Interviewer: One phenylalanine stands out at this site, sitting on a loop while the other site residues lie in helices. It belongs to a LysR family transcriptional regulator from Lactobacillus, possibly just one domain, and the binder is a nanobody.

The target is: MNFKQLNYFLVVAEEGQITSAAKRLFVGQPALSYQLKQLEEELGAKLFIRQPYGIELTEAGKKLRDYAGQILTLAKNVQTEITELDRGDSFCGHDRHGRRGSGQSQRDRDQ

The starting nanobody is: QVQLQESGGGLVQPGGSLRLSCAASGTDVGSNSMGWYRQAPGKERELVASIYYFDLTGYAESVEGRFTISRDNVKNTLYLQMNSLKPEDTAMYYCRDFRSGSWGQGTQVTVSS

Modelled complex:
Amino acid sequence: MNFKQLNYFLVVAEEGQITSAAKRLFVGQPALSYQLKQLEEELGAKLFIRQPYGIELTEAGKKLRDYAGQILTLAKNVQTEITELDRGDSFCGHDRHGRRGSGQSQRDRDQ
Amino acid sequence: QVQLQESGGGLVQPGGSLRLSCAASGTDVGSNSMGWYRQAPGKERELVASIYYFDLTGYAESVEGRFTISRDNVKNTLYLQMNSLKPEDTAMYYCRDFRSGSWGQGTQVTVSS
Repeated sequence: MNFKQLNYFLVVAEEGQITSAAKRLFVGQPALSYQLKQLEEELGAKLFIRQPYGIELTEAGKKLRDYAGQILTLAKNVQTEITELDRGDSFCGHDRHGRRGSGQSQRDRDQ
Repeated sequence: QVQLQESGGGLVQPGGSLRLSCAASGTDVGSNSMGWYRQAPGKERELVASIYYFDLTGYAESVEGRFTISRDNVKNTLYLQMNSLKPEDTAMYYCRDFRSGSWGQGTQVTVSS
């Protein structure tokens, strides 16, 4: 499981169709499907339900969506904090709200 | 209401550089998937660069290695750095918020010898 697969999963969940997700990700649809299948095999669960009009998340898929948002946010926060320490910015401007982390689940809902 | 405003276009010589900006309101650039499209005269609008969660990026083959998409969450602004510009890059450039489907008005980039 890696950040690329989590991003692919989140984009597919947002689009509701693999074809439109593949276009937005600049990848071939077979390559996108392969990565999602590898993710499902590693997790030992199906993440999507195929429907006549697109795809929906399974219960496992809904759980992964919530966690994937948090994982990607924490990774970005760690990267940002380390960069700020390396630049010496950590002693300046710490009074801002860290609401970037608090909004990830809400932003996964978008709309 | 999502509003997107592009700027930074202009006339440039082949091999030159431009940086486009897309100022956003009504959406959070830092948390949304966004992209840059272009439309040349007589052609369909095409996606050239996209940015996703954790700043995962994607590029059309025709611009990969020359264009860089980025964003500034404090300024709520999306950017497209365009280097090594070619005449075939001449187009109207648009930013898009994928969540809302909203478009900006576009900014013209002209690369002429």

Designer: Every structure and outcome here is a computed prediction, with nothing measured. Numbering runs sequentially along each chain, without an antibody scheme.

Interviewer: In the first round, how does Tyr53His, in CDR2, change affinity?

Designer: It probably raises it. The starting nanobody has no reliable placement, whereas His53 settles against target Leu72. With no earlier contacts to compare, the reason is unclear. This becomes the running best.

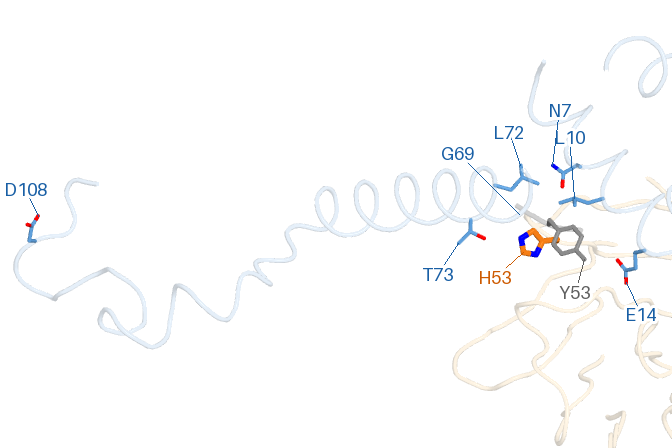
Tyr53His near target Leu10, Glu14 and Leu72, with the old side chain gray, the new one orange and target residues blue. Each close-up shows one of several predicted models, with close polar atoms joined by dashes; the discussion ignores those that don't recur across predictions.

Interviewer: Does Arg96Leu, in CDR3, tend to improve or spoil binding?

Designer: It improves predicted binding and is kept. Arg96 has no lasting contact, while leucine grazes target Arg24. Removing a positive charge near another may matter more than that faint touch.

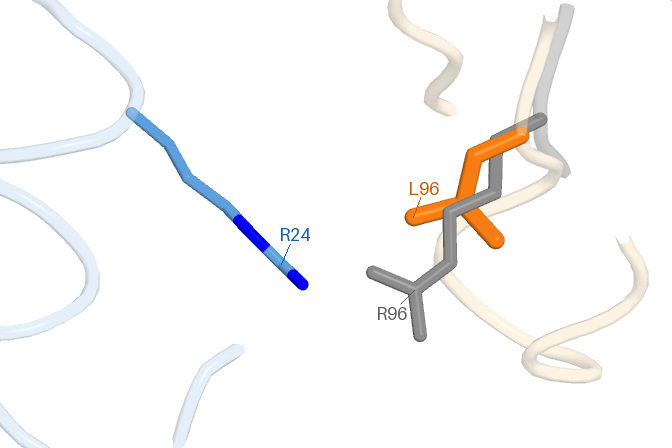
Arg96Leu beside target Arg24.

Interviewer: What would you expect from Ser33Asp in CDR1, with Phe54Trp and Tyr59Phe in CDR2?

Designer: Expect much weaker binding, with no dependable pose, so these are dropped. Ser33 was hydrogen-bonded to target Glu14, which an aspartate might repel. Phe54 lay against target Leu10, Gly69, Leu72 and Thr73, where tryptophan may be too bulky, and Tyr59 just brushed the loop's Phe26. No single edit can be blamed.

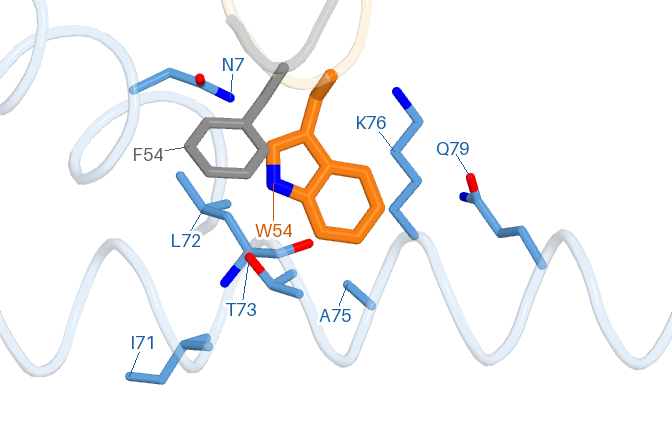
Phe54Trp laid onto the earlier pose, near target Leu72, Thr73 and Lys76.

Interviewer: How do Tyr52Met, Leu56Phe and Tyr59Ala, all in CDR2, change affinity?

Designer: They probably raise it greatly, and all are carried forward. Met52 keeps the tyrosine's contacts with target Val11, Arg24 and Leu25, giving up a hydrogen bond to Glu15. Phe56 rests on target Phe3, Lys4 and Asn7, where leucine met Asn7, Tyr8 and Leu25. Ala59 still skims target Phe26.

Nearby, His53 gains a hydrogen bond to target Glu14, Phe54 reaches target Phe3, and Asp55 leans on target Lys76. The loop seems better seated as a whole, though the credit cannot be divided.

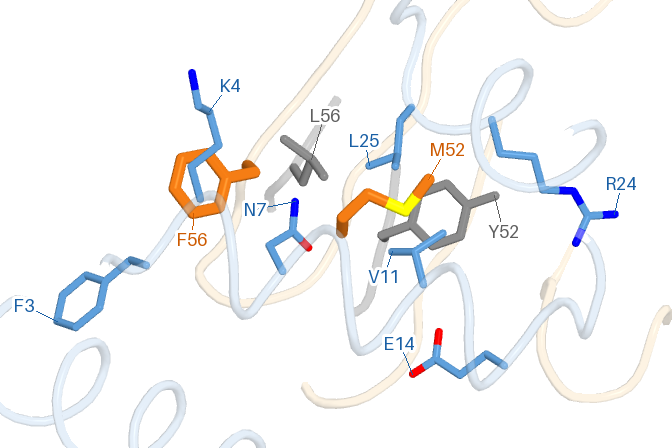
Tyr52Met and Leu56Phe among target Phe3, Lys4, Asn7, Val11, Arg24 and Leu25.

Interviewer: Do Met52Phe, His53Gln and Asp55Gln improve or spoil that?

Designer: They badly spoil predicted binding and are discarded. Phe52 keeps methionine's contacts and adds target Asn7. Gln53 holds target Leu72 but loses Leu10, the hydrogen bond to Glu14 and its own backbone's bond to Asn7. Gln55 trades a salt bridge with target Lys76 for a hydrogen bond to Gln79. The lost polar anchors are plausible causes.

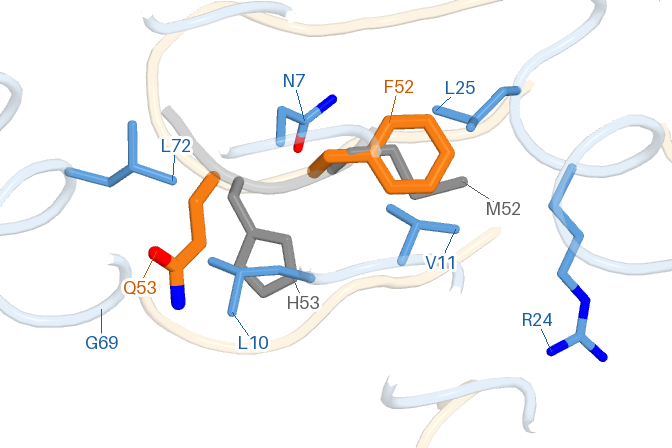
Met52Phe and His53Gln near target Asn7, Leu10, Val11 and Leu72.

Interviewer: What would you expect from Asp55Ser with Ala59Thr?

Designer: Much weaker binding, likely, so the running best stands. Serine, short and uncharged, loses hold of target Lys76, while Thr59 touches target Phe26 as lightly as alanine does. That points toward the salt bridge without isolating it.

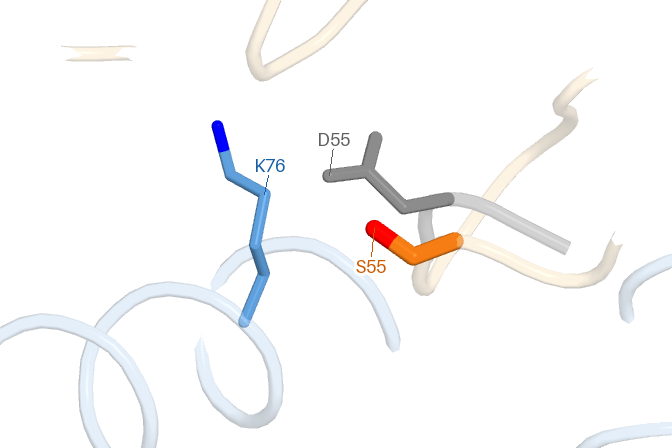
Asp55Ser beside target Lys76.

Interviewer: How does affinity respond to Phe54Trp and Gly58Tyr in CDR2, plus Phe98Arg in CDR3?

Designer: It probably falls sharply, and the variant, lacking a credible placement, is set aside. Phe54 was nestled among target Phe3, Leu72, Ala75 and Lys76, Gly58 skirted target Phe26, and Phe98 lay on target Arg24. Added bulk or an arginine facing an arginine could each be responsible.

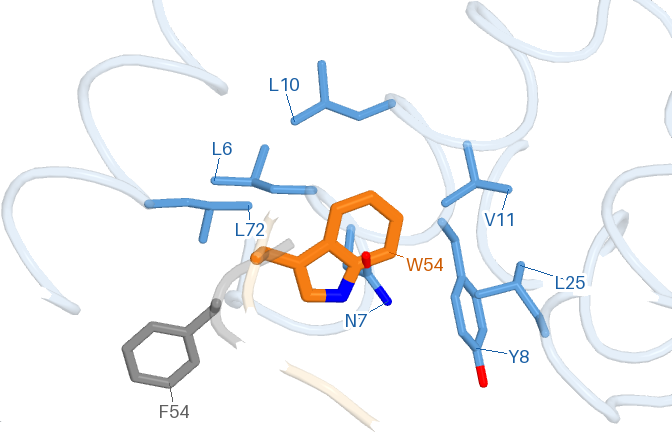
Phe54Trp laid onto the earlier pose, near target Asn7, Leu10 and Leu72.

Interviewer: Do Met52Phe, His53Tyr and Ala59Tyr help or hurt?

Designer: They seem to do neither in the prediction, and are not adopted. Phe52 covers the same target residues as methionine. Tyr53 preserves the hydrogen bonds to target Asn7 and Glu14 and the contacts with Leu10 and Leu72, while Tyr59 only grazes target Phe26. In this setting, either ring at binder position 53 apparently serves.

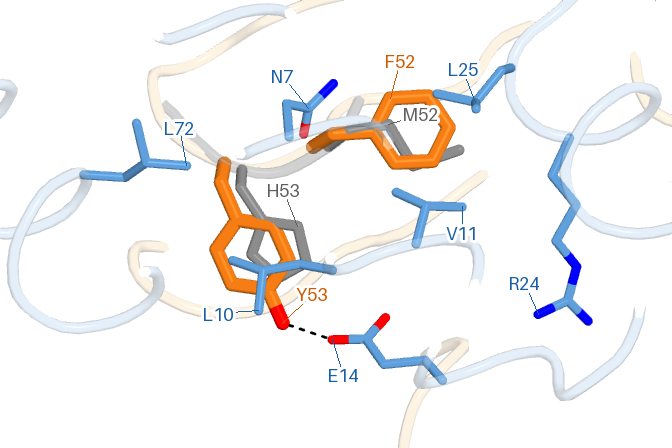
His53Tyr and Met52Phe near target Asn7, Leu10, Val11, Glu14 and Leu25.

Interviewer: What would you expect from Gly58Lys alone?

Designer: Expect far weaker binding, so glycine stays. Lysine makes fuller contact with target Leu25 and Phe26, but the pose shifts. His53 loses target Asn7 and Leu72, and Phe54 slides from target Phe3 toward Leu10 and Gly69. A long side chain here seems to lever the loop out of position.

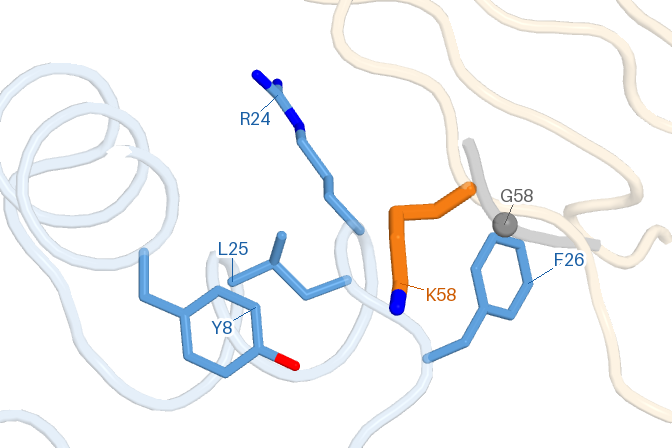
Gly58Lys near target Leu25 and Phe26.

Interviewer: How do Ser33Gly, His53Leu and Leu96Arg change affinity?

Designer: They probably lower it and are dropped. Gly33 loses serine's faint contacts with target Val11 and Glu14, and Arg96 loses leucine's with target Arg24. Leu53 retains only target Leu72. The hydrogen bonds lost there look the most important, but the edits come together.

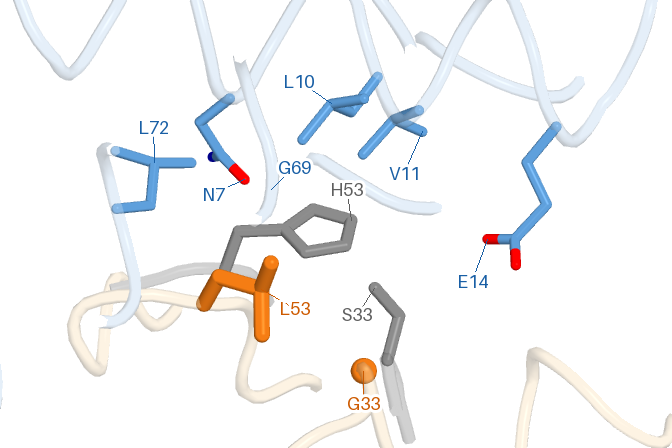
His53Leu and Ser33Gly near target Leu10, Val11, Glu14 and Leu72.

Interviewer: Does Phe56Gln tend to improve or spoil binding?

Designer: It spoils predicted binding severely, so phenylalanine remains. Glutamine forms a hydrogen bond to target Asn7 but gives up the ring's contact with Phe3 and Lys4, and Phe54 leaves target Leu72. An exposed hydrogen bond, competing with water, probably cannot repay that lost packing.

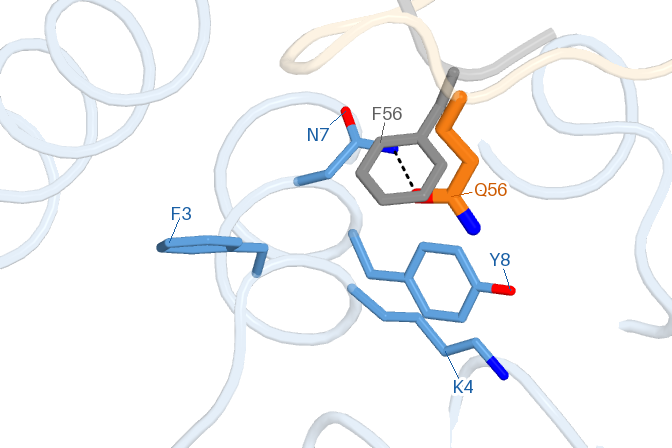
Phe56Gln near target Phe3, Lys4 and Asn7.

Interviewer: What would you expect from Phe98Leu?

Designer: Much weaker binding, likely, and it is not kept. Both side chains lie against target Arg24, so the contacts alone do not explain it. An aromatic face can attract arginine's positive charge, a cation–pi interaction that leucine cannot offer.

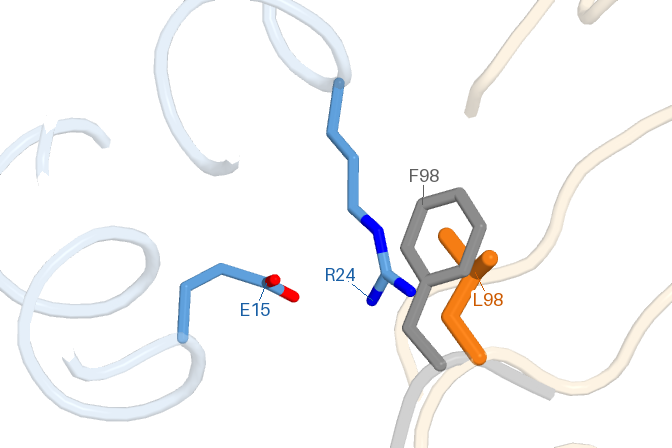
Phe98Leu near target Glu15 and Arg24.

Interviewer: How does His53Leu by itself change affinity?

Designer: It probably lowers it, so histidine stays. Leucine keeps the backbone bond to target Asn7 and the contact with Leu72, but loses Leu10 and cannot hydrogen-bond to Glu14. Met52 also lets go of target Val11 and Arg24, and Phe54 of target Leu72. A ring with a hydrogen-bond donor seems to steady its neighbours too.

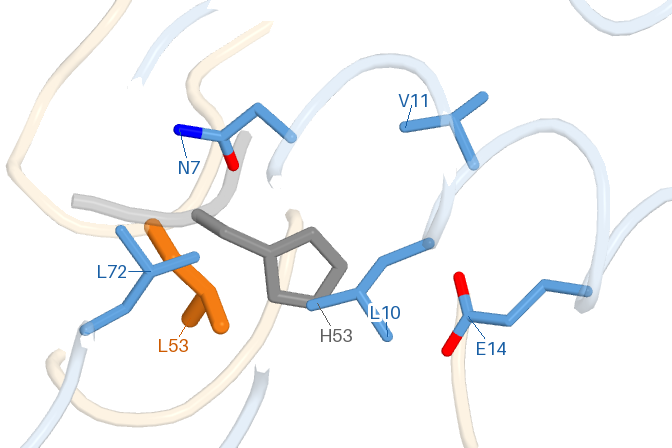
His53Leu near target Asn7, Leu10, Glu14 and Leu72.

Interviewer: Does Phe56Ser help or hurt?

Designer: It hurts predicted binding badly and is discarded. Like glutamine, serine hydrogen-bonds to target Asn7 while leaving Phe3 and Lys4 uncovered. Binder Arg71 also comes close to the like charge of target Lys76. Both polar replacements suggest this patch needs a broad nonpolar face.

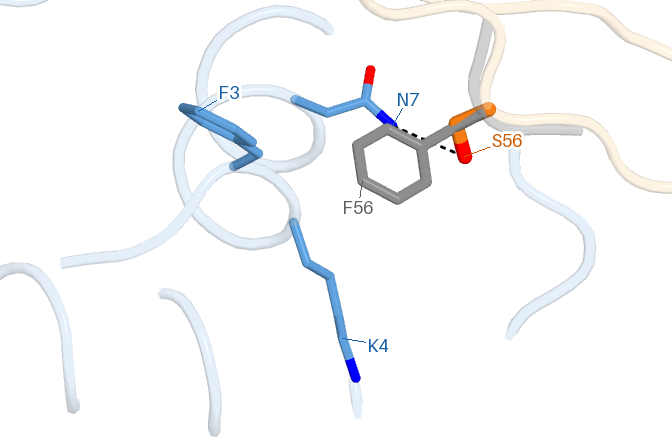
Phe56Ser near target Phe3, Lys4 and Asn7.

Interviewer: What would you expect from Asp28Asn and Ser33Pro, both in CDR1?

Designer: Stronger binding, probably, making this the running best. Neither residue at binder position 28 holds the target. Pro33 grazes target Glu14, where serine also grazed Val11, and framework Ala60 comes to rest on target Phe26. These small changes hardly explain the gain, although proline might stiffen the loop.

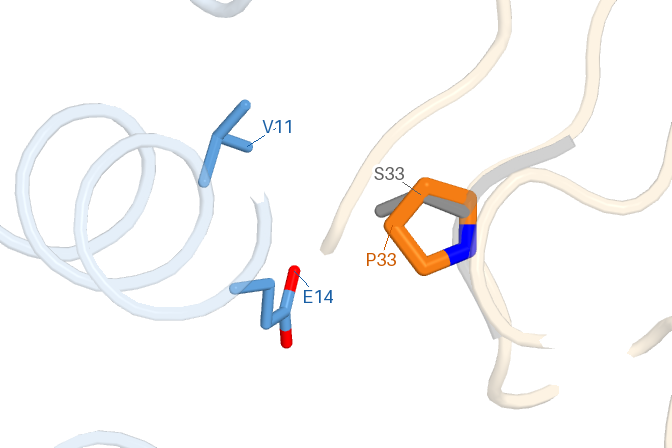
Ser33Pro near target Val11 and Glu14.

Interviewer: How do Pro33Ser, Phe56Leu and Ala59Tyr change affinity?

Designer: They probably lower it greatly, and none is retained. Ser33 and Tyr59 make only glancing contacts. Leu56 meets target Tyr8 instead of Phe3, Lys4 and Asn7, and the pose moves, separating His53 from target Glu14 and Phe54 from target Lys76. This fits a need for the ring at binder position 56, though proline is lost as well.

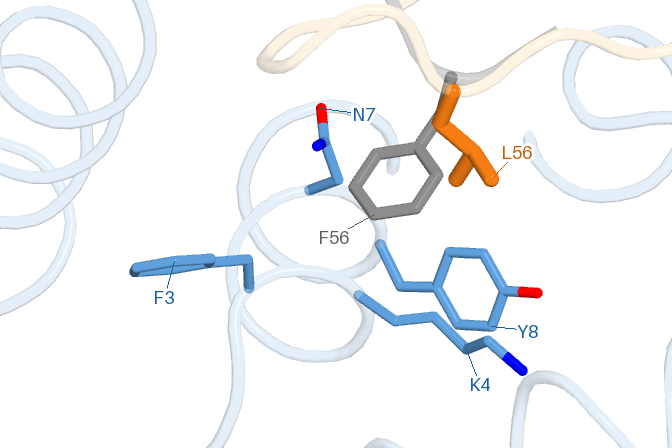
Phe56Leu near target Phe3, Lys4, Asn7 and Tyr8.

Interviewer: Does Asp55Ala tend to improve or spoil binding?

Designer: It greatly spoils predicted binding, so aspartate stays. Alanine scarcely reaches target Lys76 and forms no salt bridge, and Ala60 slips off target Phe26. This lone edit supports what the glutamine and serine variants suggested: the negative charge appears to matter.

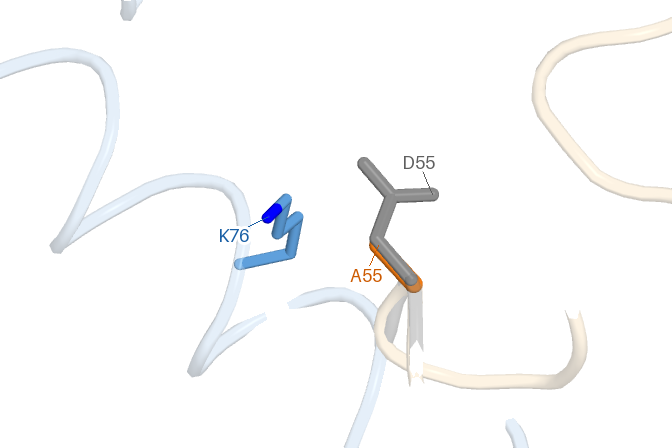
Asp55Ala beside target Lys76, with the old binder laid onto the new pose.

Interviewer: What would you expect from Ala59Ser?

Designer: Expect roughly unchanged binding, and the running best keeps alanine. Either residue just brushes target Phe26. Ala60 loses its contact with that ring here too, so that contact seems dispensable.

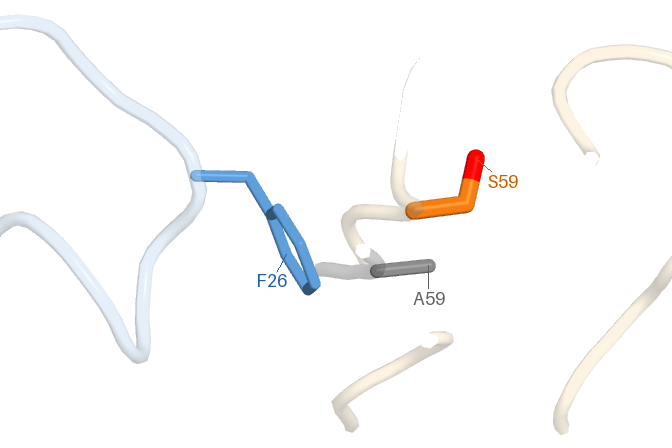
Ala59Ser beside target Phe26.

Interviewer: How do Pro33Val, Phe56Leu and Gly58Ala change affinity?

Designer: They probably lower it steeply, leaving no trustworthy pose, and are dropped. Pro33 was brushing target Glu14, Phe56 covering target Phe3, Lys4 and Asn7, and Gly58 skirting target Leu25 and Phe26. Losing the ring and the glycine echoes earlier rounds, but their effects cannot be separated.

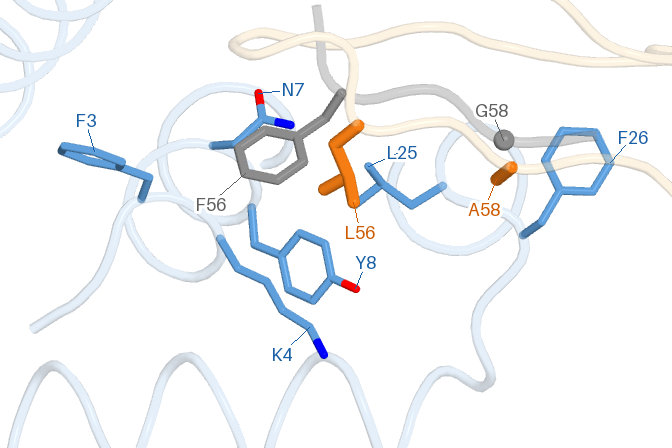
Phe56Leu and Gly58Ala near target Phe3, Lys4, Asn7, Leu25 and Phe26.

Interviewer: Which design is best overall?

Designer: The one carrying Asp28Asn, Ser33Pro, Tyr52Met, Tyr53His, Leu56Phe, Tyr59Ala and Arg96Leu. It is predicted to bind far better than the start, with a confidently modelled interface.

Its sequence is: QVQLQESGGGLVQPGGSLRLSCAASGTNVGSNPMGWYRQAPGKERELVASIMHFDFTGAAESVEGRFTISRDNVKNTLYLQMNSLKPEDTAMYYCLDFRSGSWGQGTQVTVSS

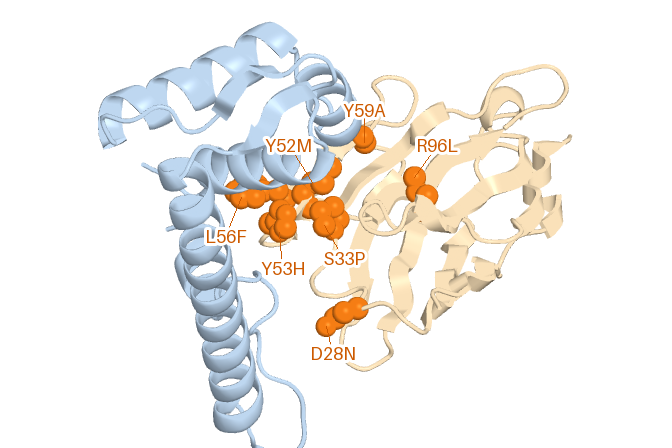
The final complex, with the target pale blue, the binder pale orange and side chains that differ from the start as orange spheres.

Interviewer: What does this target want from a binder?

Designer: The predictions favor an interface carried mainly by CDR2. Binder position 56 wants an aromatic ring over target Phe3, Lys4 and Asn7, and position 55 a negative charge for target Lys76. Position 53 suits a ring that lies on target Leu10 and donates a hydrogen bond to Glu14, as histidine or tyrosine can. Position 52 takes a sizeable nonpolar side chain against target Val11, Arg24 and Leu25, while Phe54 fits among target Phe3, Leu72, Ala75 and Lys76.

They also favor an aromatic residue at binder position 98 against target Arg24, with Leu47, Ser50 and Ala60 gathered around target Phe26. Binder position 59 looks tolerant, and Pro33 with Asn28 helps as a pair.

The predictions disfavor polar replacements for binder Phe56, neutral ones for Asp55, a long side chain in place of Gly58, and arginine at position 96. Tryptophan at position 54 is suspect, though it never appears alone. Above all, they argue against gaining a new contact at the cost of unseating CDR2.